Researcher: The target is a CdiI immunity protein domain-containing protein from Capnocytophaga. Its site combines helices, a strand and loops rich in aromatic residues.

Target sequence: MNLDAIDYLLCNFAGGADTEEFDDFSFDFSEKEHITHFIEKELTPFFTKNFSAEKKKELEELLDEVISKDISLEAHFNSSLYPFDFSSNEKFFFKELKALLYKKHL

Starting nanobody: EVQLLESGGGEVQPGGSLRLSCAASGFTVSSGFMSWYRQAPGKQREWVSTILTGGTTFYAESVKGRFTISRDNAKNTLYLQMSSLRAEDTAVYYCAATLREPGTSIVRVYWGQGTLVTVKP

Structure prediction before any mutation:
Amino acid sequence: MNLDAIDYLLCNFAGGADTEEFDDFSFDFSEKEHITHFIEKELTPFFTKNFSAEKKKELEELLDEVISKDISLEAHFNSSLYPFDFSSNEKFFFKELKALLYKKHL
Amino acid sequence: EVQLLESGGGEVQPGGSLRLSCAASGFTVSSGFMSWYRQAPGKQREWVSTILTGGTTFYAESVKGRFTISRDNAKNTLYLQMSSLRAEDTAVYYCAATLREPGTSIVRVYWGQGTLVTVKP
């Protein structure tokens, strides 16, 4: 399972559209609304701007695999010393990520 | 109190090199994600590079092969070594730290005040 695409996506936290102010901000990943907001405000702009068609396909294949097989990436995030914890909401995060990054209409 | 202070910006010729520094206080640079961003006049903020807690590095496609992110834990400082500079690299460069609040699931992003890099036409 190739994890490069998810690591690439998660390495950016402030590439979003709010460009005039560099305010400190926070997310609480125990809250589903914060996860949705994080995806919409931080991850989606980065994905749109920085992912090639090939990288988008790699990420989609990863998300489809982890969702369909109910795979946890917690061990990978812990061994890479990620500063955030999705543990109780990890499945929600993957489903929401797939829906928001690859949606055509809701 | 988390603080980030960038330095090392300046004016440089096309093809030149600069090394940016980001002195950190209030946390250890190896305890979170450390990043460089840049903002050119009239443009949106653009991600440049990130070094993960474990030392893995990522780069925006526009700077890959020309810029190198690194850190010095003893000096508690993040660096961006820039080479082969081009006019389109002209921007204010910002250091950012992404940290987890101890004992919580809360992640915070902190910003420096920026350092100007000008690549002469």

Modeller: Every binding effect and structure we discuss is computed, not measured. Numbering runs sequentially along each chain, without an antibody scheme. Mutations are in the binder, and each candidate is compared with the baseline, the best design so far.

Researcher: Phe58 in CDR2 rests against target Asp7, Tyr8 and Cys11. Might lysine in its place be expected to bind more poorly?

Modeller: Yes, far poorer binding is expected, with no reliable pose. A flexible, charged chain probably cannot replace the ring against this helix.

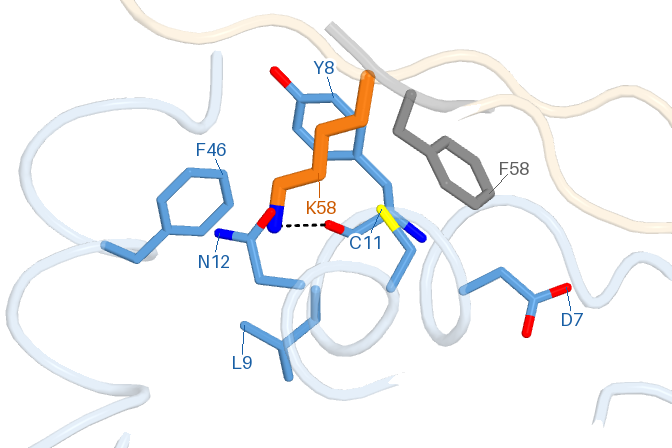
Lysine (orange) in place of Phe58 (gray), with target Asp7, Tyr8 and Cys11 in blue. Throughout, dashed lines are the polar contacts of just the one model drawn; the discussion ignores those that don't recur across predictions.

Researcher: Thr50 in CDR2 touches target Cys11 and hydrogen-bonds to its backbone. What is the impact of serine there?

Modeller: Predicted binding is essentially unaffected, so threonine stays. Serine keeps both contacts, suggesting the methyl group matters little, though binder Tyr37 loses its hydrogen bond to target Ala14's backbone.

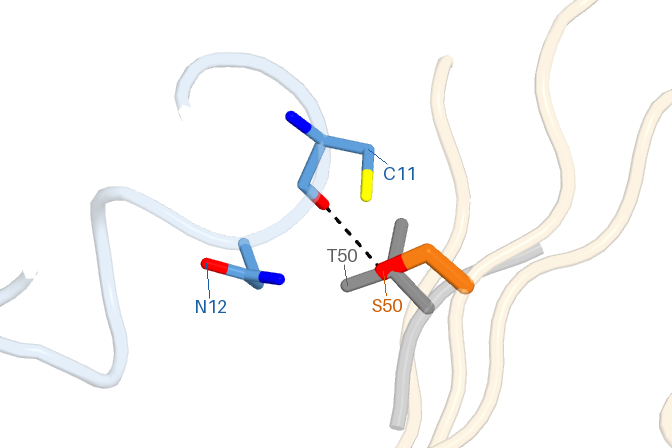
Serine in place of Thr50, with target Cys11 and Asn12.

Researcher: Arg100 in CDR3 lies against target Pro83 and Asp85. Does asparagine there make the binder stickier?

Modeller: No, it is predicted to be far less sticky, and its placement is uncertain. Arginine's reach, or its charge near Asp85, may matter.

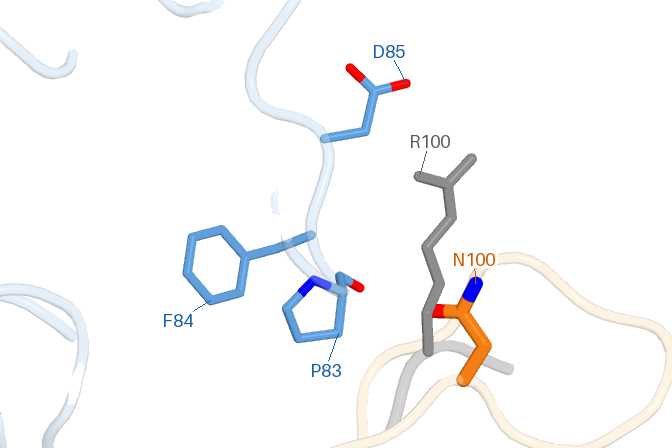
Asparagine in place of Arg100, overlaid on the baseline pose, with target Pro83 and Asp85.

Researcher: Is binding diminished with methionine in place of that same Arg100?

Modeller: Yes, greatly diminished in the prediction, with no dependable pose. Methionine is long but neutral, so both replacements may suffer from losing the positive charge.

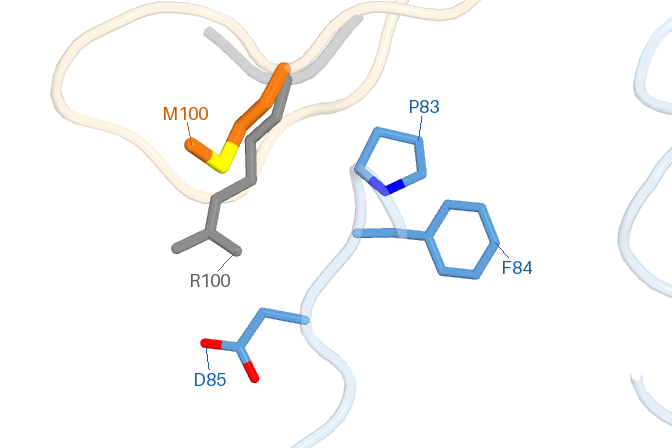
Methionine in place of Arg100, overlaid on the baseline pose, with target Pro83 and Asp85.

Researcher: Take histidine in place of Phe58, on the target helix, with tyrosine in place of CDR3's Val109, which touches target Phe13. Improvement or regression?

Modeller: A large predicted regression, leaving no trustworthy contacts. Histidine may be too polar or tyrosine too bulky; this candidate cannot separate them.

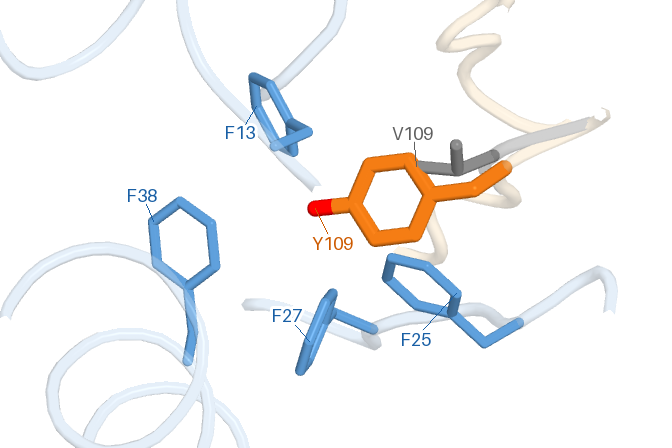
Tyrosine in place of Val109, overlaid on the baseline pose, with target Phe13 and Phe25.

Researcher: Ile106 in CDR3 leans on target Asp28. Might arginine there bind more poorly?

Modeller: Yes, much poorer binding is expected, without a settled pose. Arginine beside an aspartate looks attractive, so the contacts don't explain this.

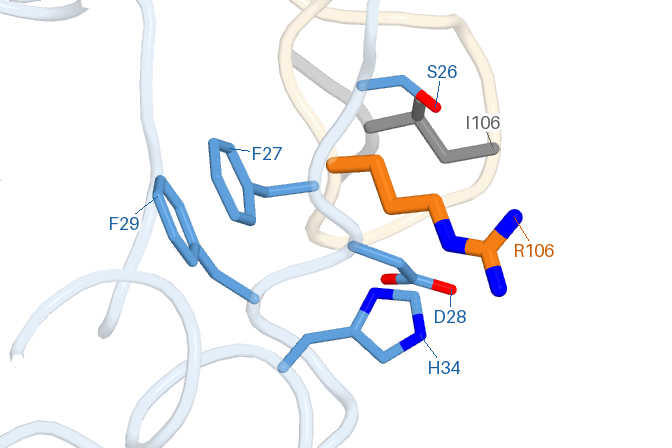
Arginine in place of Ile106, overlaid on the baseline pose, with target Ser26 and Asp28.

Researcher: Phe33 in CDR1 meets target Cys11, Tyr82, Pro83 and Phe84, while Thr53 in CDR2 hydrogen-bonds to target Leu81's backbone. What is the impact of aspartate in place of Phe33 plus leucine in place of Thr53?

Modeller: Computed binding strength falls sharply, and no clear arrangement emerges. Putting charge into a hydrophobic patch and removing a hydrogen-bonding hydroxyl could both contribute.

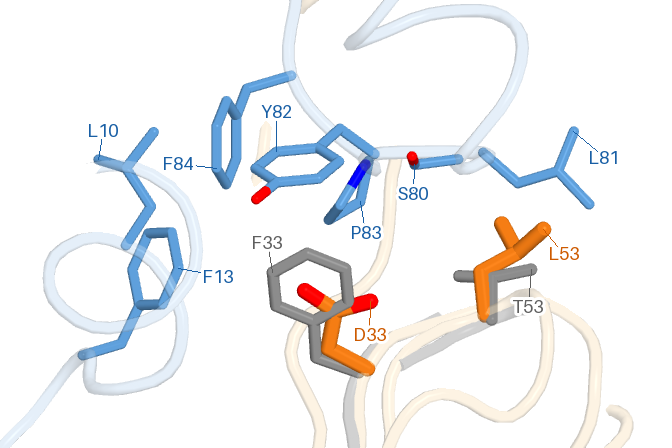
Aspartate in place of Phe33 and leucine in place of Thr53, overlaid on the baseline pose, with target Leu81 through Phe84.

Researcher: Thr98 in CDR3 contacts target Phe13 and Pro83. Does tyrosine there make the binder stickier?

Modeller: No, far less sticky by prediction, with no convincing pose. The space probably cannot hold a large ring.

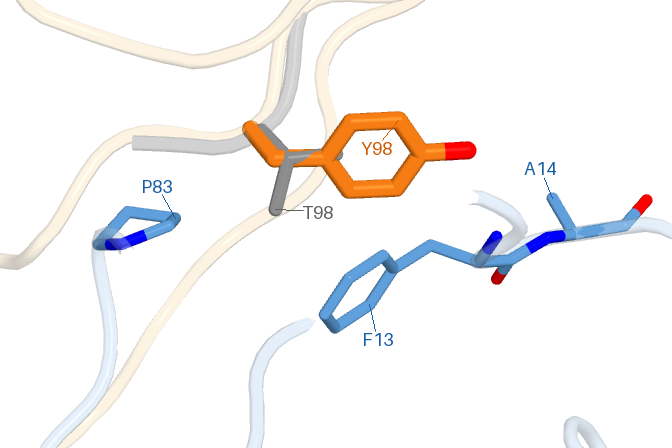
Tyrosine in place of Thr98, overlaid on the baseline pose, with target Phe13 and Pro83.

Researcher: Ser31 in CDR1 has no lasting target contact, and Gly54 in CDR2 grazes target Ser80 and Leu81. Is binding diminished with threonine in place of Ser31 and aspartate in place of Gly54?

Modeller: No, predicted binding is about the same, and neither is kept. Thr31 stays uninvolved, Asp54 meets Leu81, and binder Leu52 reaches target Tyr82. These positions seem peripheral, and added contacts need not help.

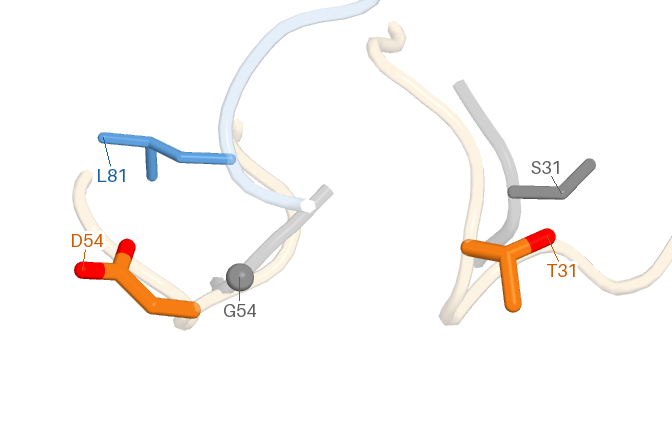
Aspartate in place of Gly54 and threonine in place of Ser31, with target Leu81.

Researcher: Is phenylalanine in place of Thr50, the hydrogen-bond partner of target Cys11, an improvement or a regression?

Modeller: A predicted regression, with the pose in doubt. Since serine is tolerated, this position probably wants small size, a hydroxyl, or both.

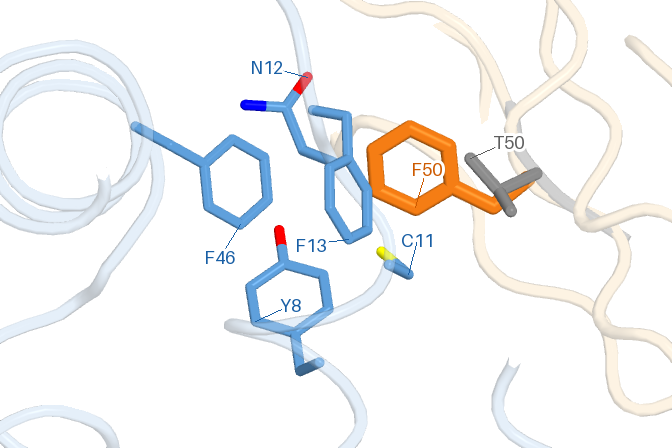
Phenylalanine in place of Thr50, overlaid on the baseline pose, with target Cys11 and Asn12.

Researcher: Ser105 in CDR3 hydrogen-bonds to target Asp28 and pairs backbones with target Phe29; binder Ile106 also touches Asp28. Might asparagine in place of Ser105 with arginine in place of Ile106 bind more poorly?

Modeller: No, this candidate is expected to bind better and becomes the baseline. Asn105 only brushes target Phe27 and Asp28, while Arg106 hydrogen-bonds to target Ser26. Arginine alone fares badly, so perhaps changing its neighbor lets the loop accommodate it. Asparagine alone is untested, so credit goes to the pair.

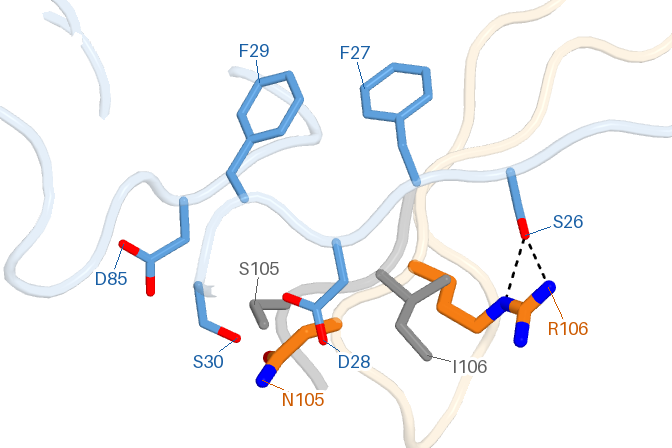
Asparagine in place of Ser105 and arginine in place of Ile106, with target Ser26 through Phe29.

Researcher: Val107 in CDR3 now sits against target Phe13 and Phe84 and pairs backbones with target Phe27. What is the impact of tryptophan there?

Modeller: Modelled binding strength drops steeply, with no credible placement. The bulky indole probably crowds those rings and disturbs the backbone pairing.

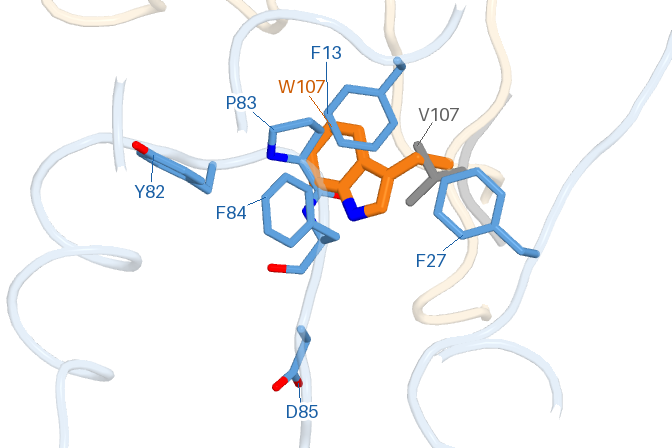
Tryptophan in place of Val107, overlaid on the baseline pose, with target Phe13, Phe27 and Phe84.

Researcher: Phe33 now touches target Cys11, Phe13, Tyr82, Pro83 and Phe84. Does glycine there make the binder stickier?

Modeller: No, it is predicted to be far less sticky, with no reliable pose. This single mutation suggests the ring is an anchor bridging two target segments, though glycine may also loosen CDR1.

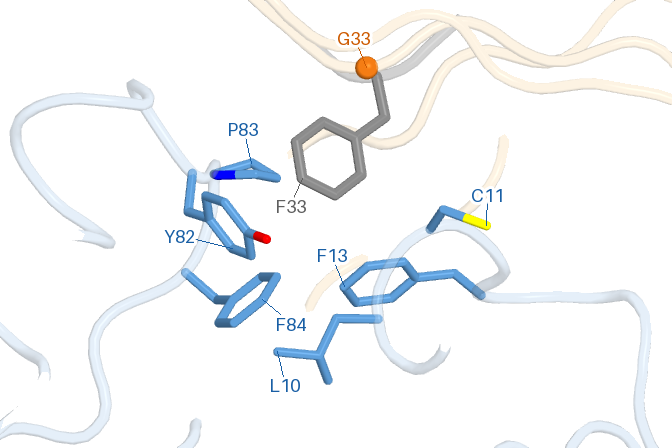
Glycine in place of Phe33, overlaid on the baseline pose, with target Cys11, Tyr82 and Phe84.

Researcher: Is binding diminished with isoleucine in place of Phe58, still on target Asp7, Tyr8 and Cys11, plus proline in place of Val109, now on target Phe13 and Ala14?

Modeller: Yes, predicted binding is severely diminished and the pose unresolved. Isoleucine lacks the flat ring, and proline constrains the backbone and removes its amide hydrogen; either could be responsible.

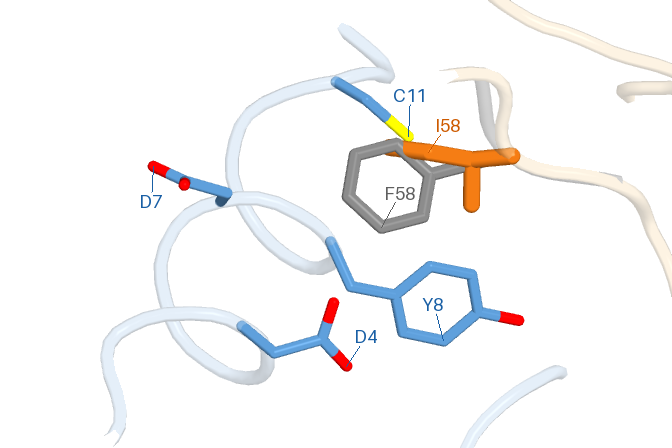
Isoleucine in place of Phe58, overlaid on the baseline pose, with target Asp7, Tyr8 and Cys11.

Researcher: And leucine alone in place of Val109, beside target Phe13 and Ala14: improvement or regression?

Modeller: A predicted improvement, carried into the baseline. Leu109 keeps Ala14 but loses Phe13. It may fit the nonpolar surface better, though the contacts don't explain the gain.

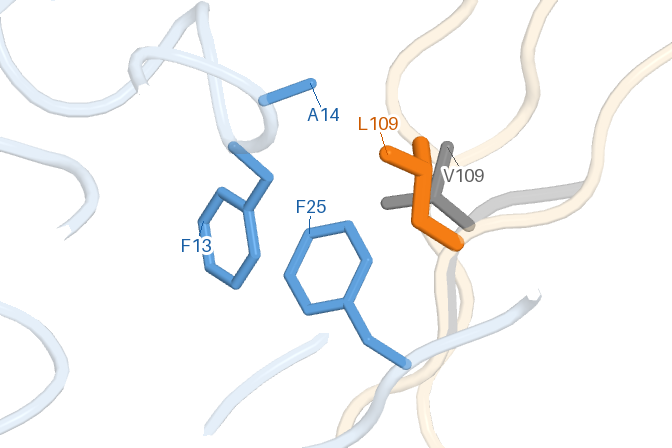
Leucine in place of Val109, with target Phe13, Ala14 and Phe25.

Researcher: Val107 now nestles among target Phe13, Phe29 and Phe84, still paired with Phe27. Might leucine there bind more poorly?

Modeller: Yes, far poorer binding is expected, with no dependable pose. Together with tryptophan, this suggests a tight space suited to compact, strand-favoring valine.

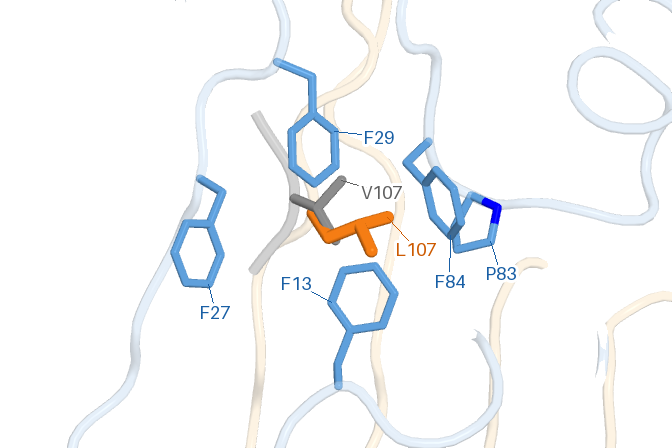
Leucine in place of Val107, overlaid on the baseline pose, with target Phe13, Phe29 and Phe84.

Researcher: Leu52 in CDR2 contacts target Asp7 and Cys11. What is the impact of methionine there?

Modeller: Predicted binding strength increases, and the mutation is kept. Met52 retains both contacts and adds target Tyr82, perhaps because its flexible chain reaches the ring. Binder Thr53 gains target Ser80 but loses its hydrogen bond to Leu81, and binder Trp111 leaves target Ala14.

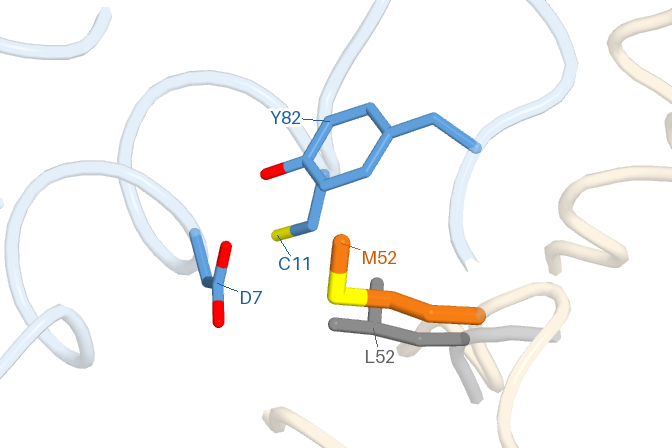
Methionine in place of Leu52, with target Asp7, Cys11 and Tyr82.

Researcher: Which design is best overall?

Modeller: The one carrying Met52, Asn105, Arg106 and Leu109. It is predicted to bind far better than the start, with a confidently modelled interface.

Its sequence: EVQLLESGGGEVQPGGSLRLSCAASGFTVSSGFMSWYRQAPGKQREWVSTIMTGGTTFYAESVKGRFTISRDNAKNTLYLQMSSLRAEDTAVYYCAATLREPGTNRVRLYWGQGTLVTVKP

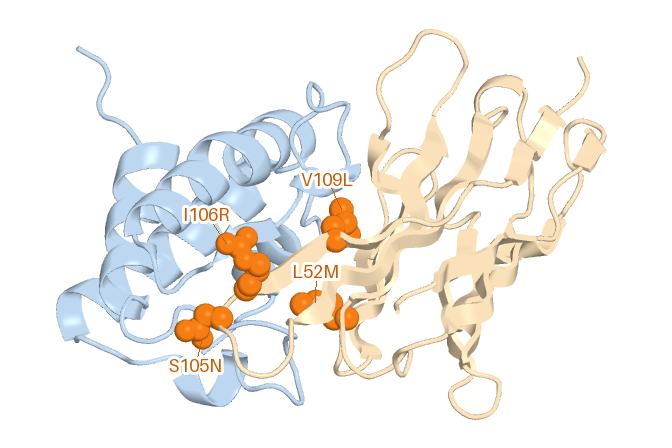
The final complex, with the target pale blue, the binder pale orange and the mutated side chains as orange spheres.

Researcher: What does this target want from a binder?

Modeller: The predictions favor aromatic rings at binder positions 33 and 58, covering the target's Tyr82 loop and Cys11 helix, with a small hydroxyl residue at 50 and flexible methionine at 52. Binder framework residues Tyr37 and Trp47 also engage target Asn12, but are untested.

In CDR3, they favor small Thr98, positively charged Arg100, Asn105 together with Arg106, and compact Val107. Leucine suits 109, where it finally pairs backbones with target Phe25. They argue against large rings at 50 or 98, enlarging Val107, neutralizing Arg100, introducing Arg106 alone, or removing either aromatic anchor.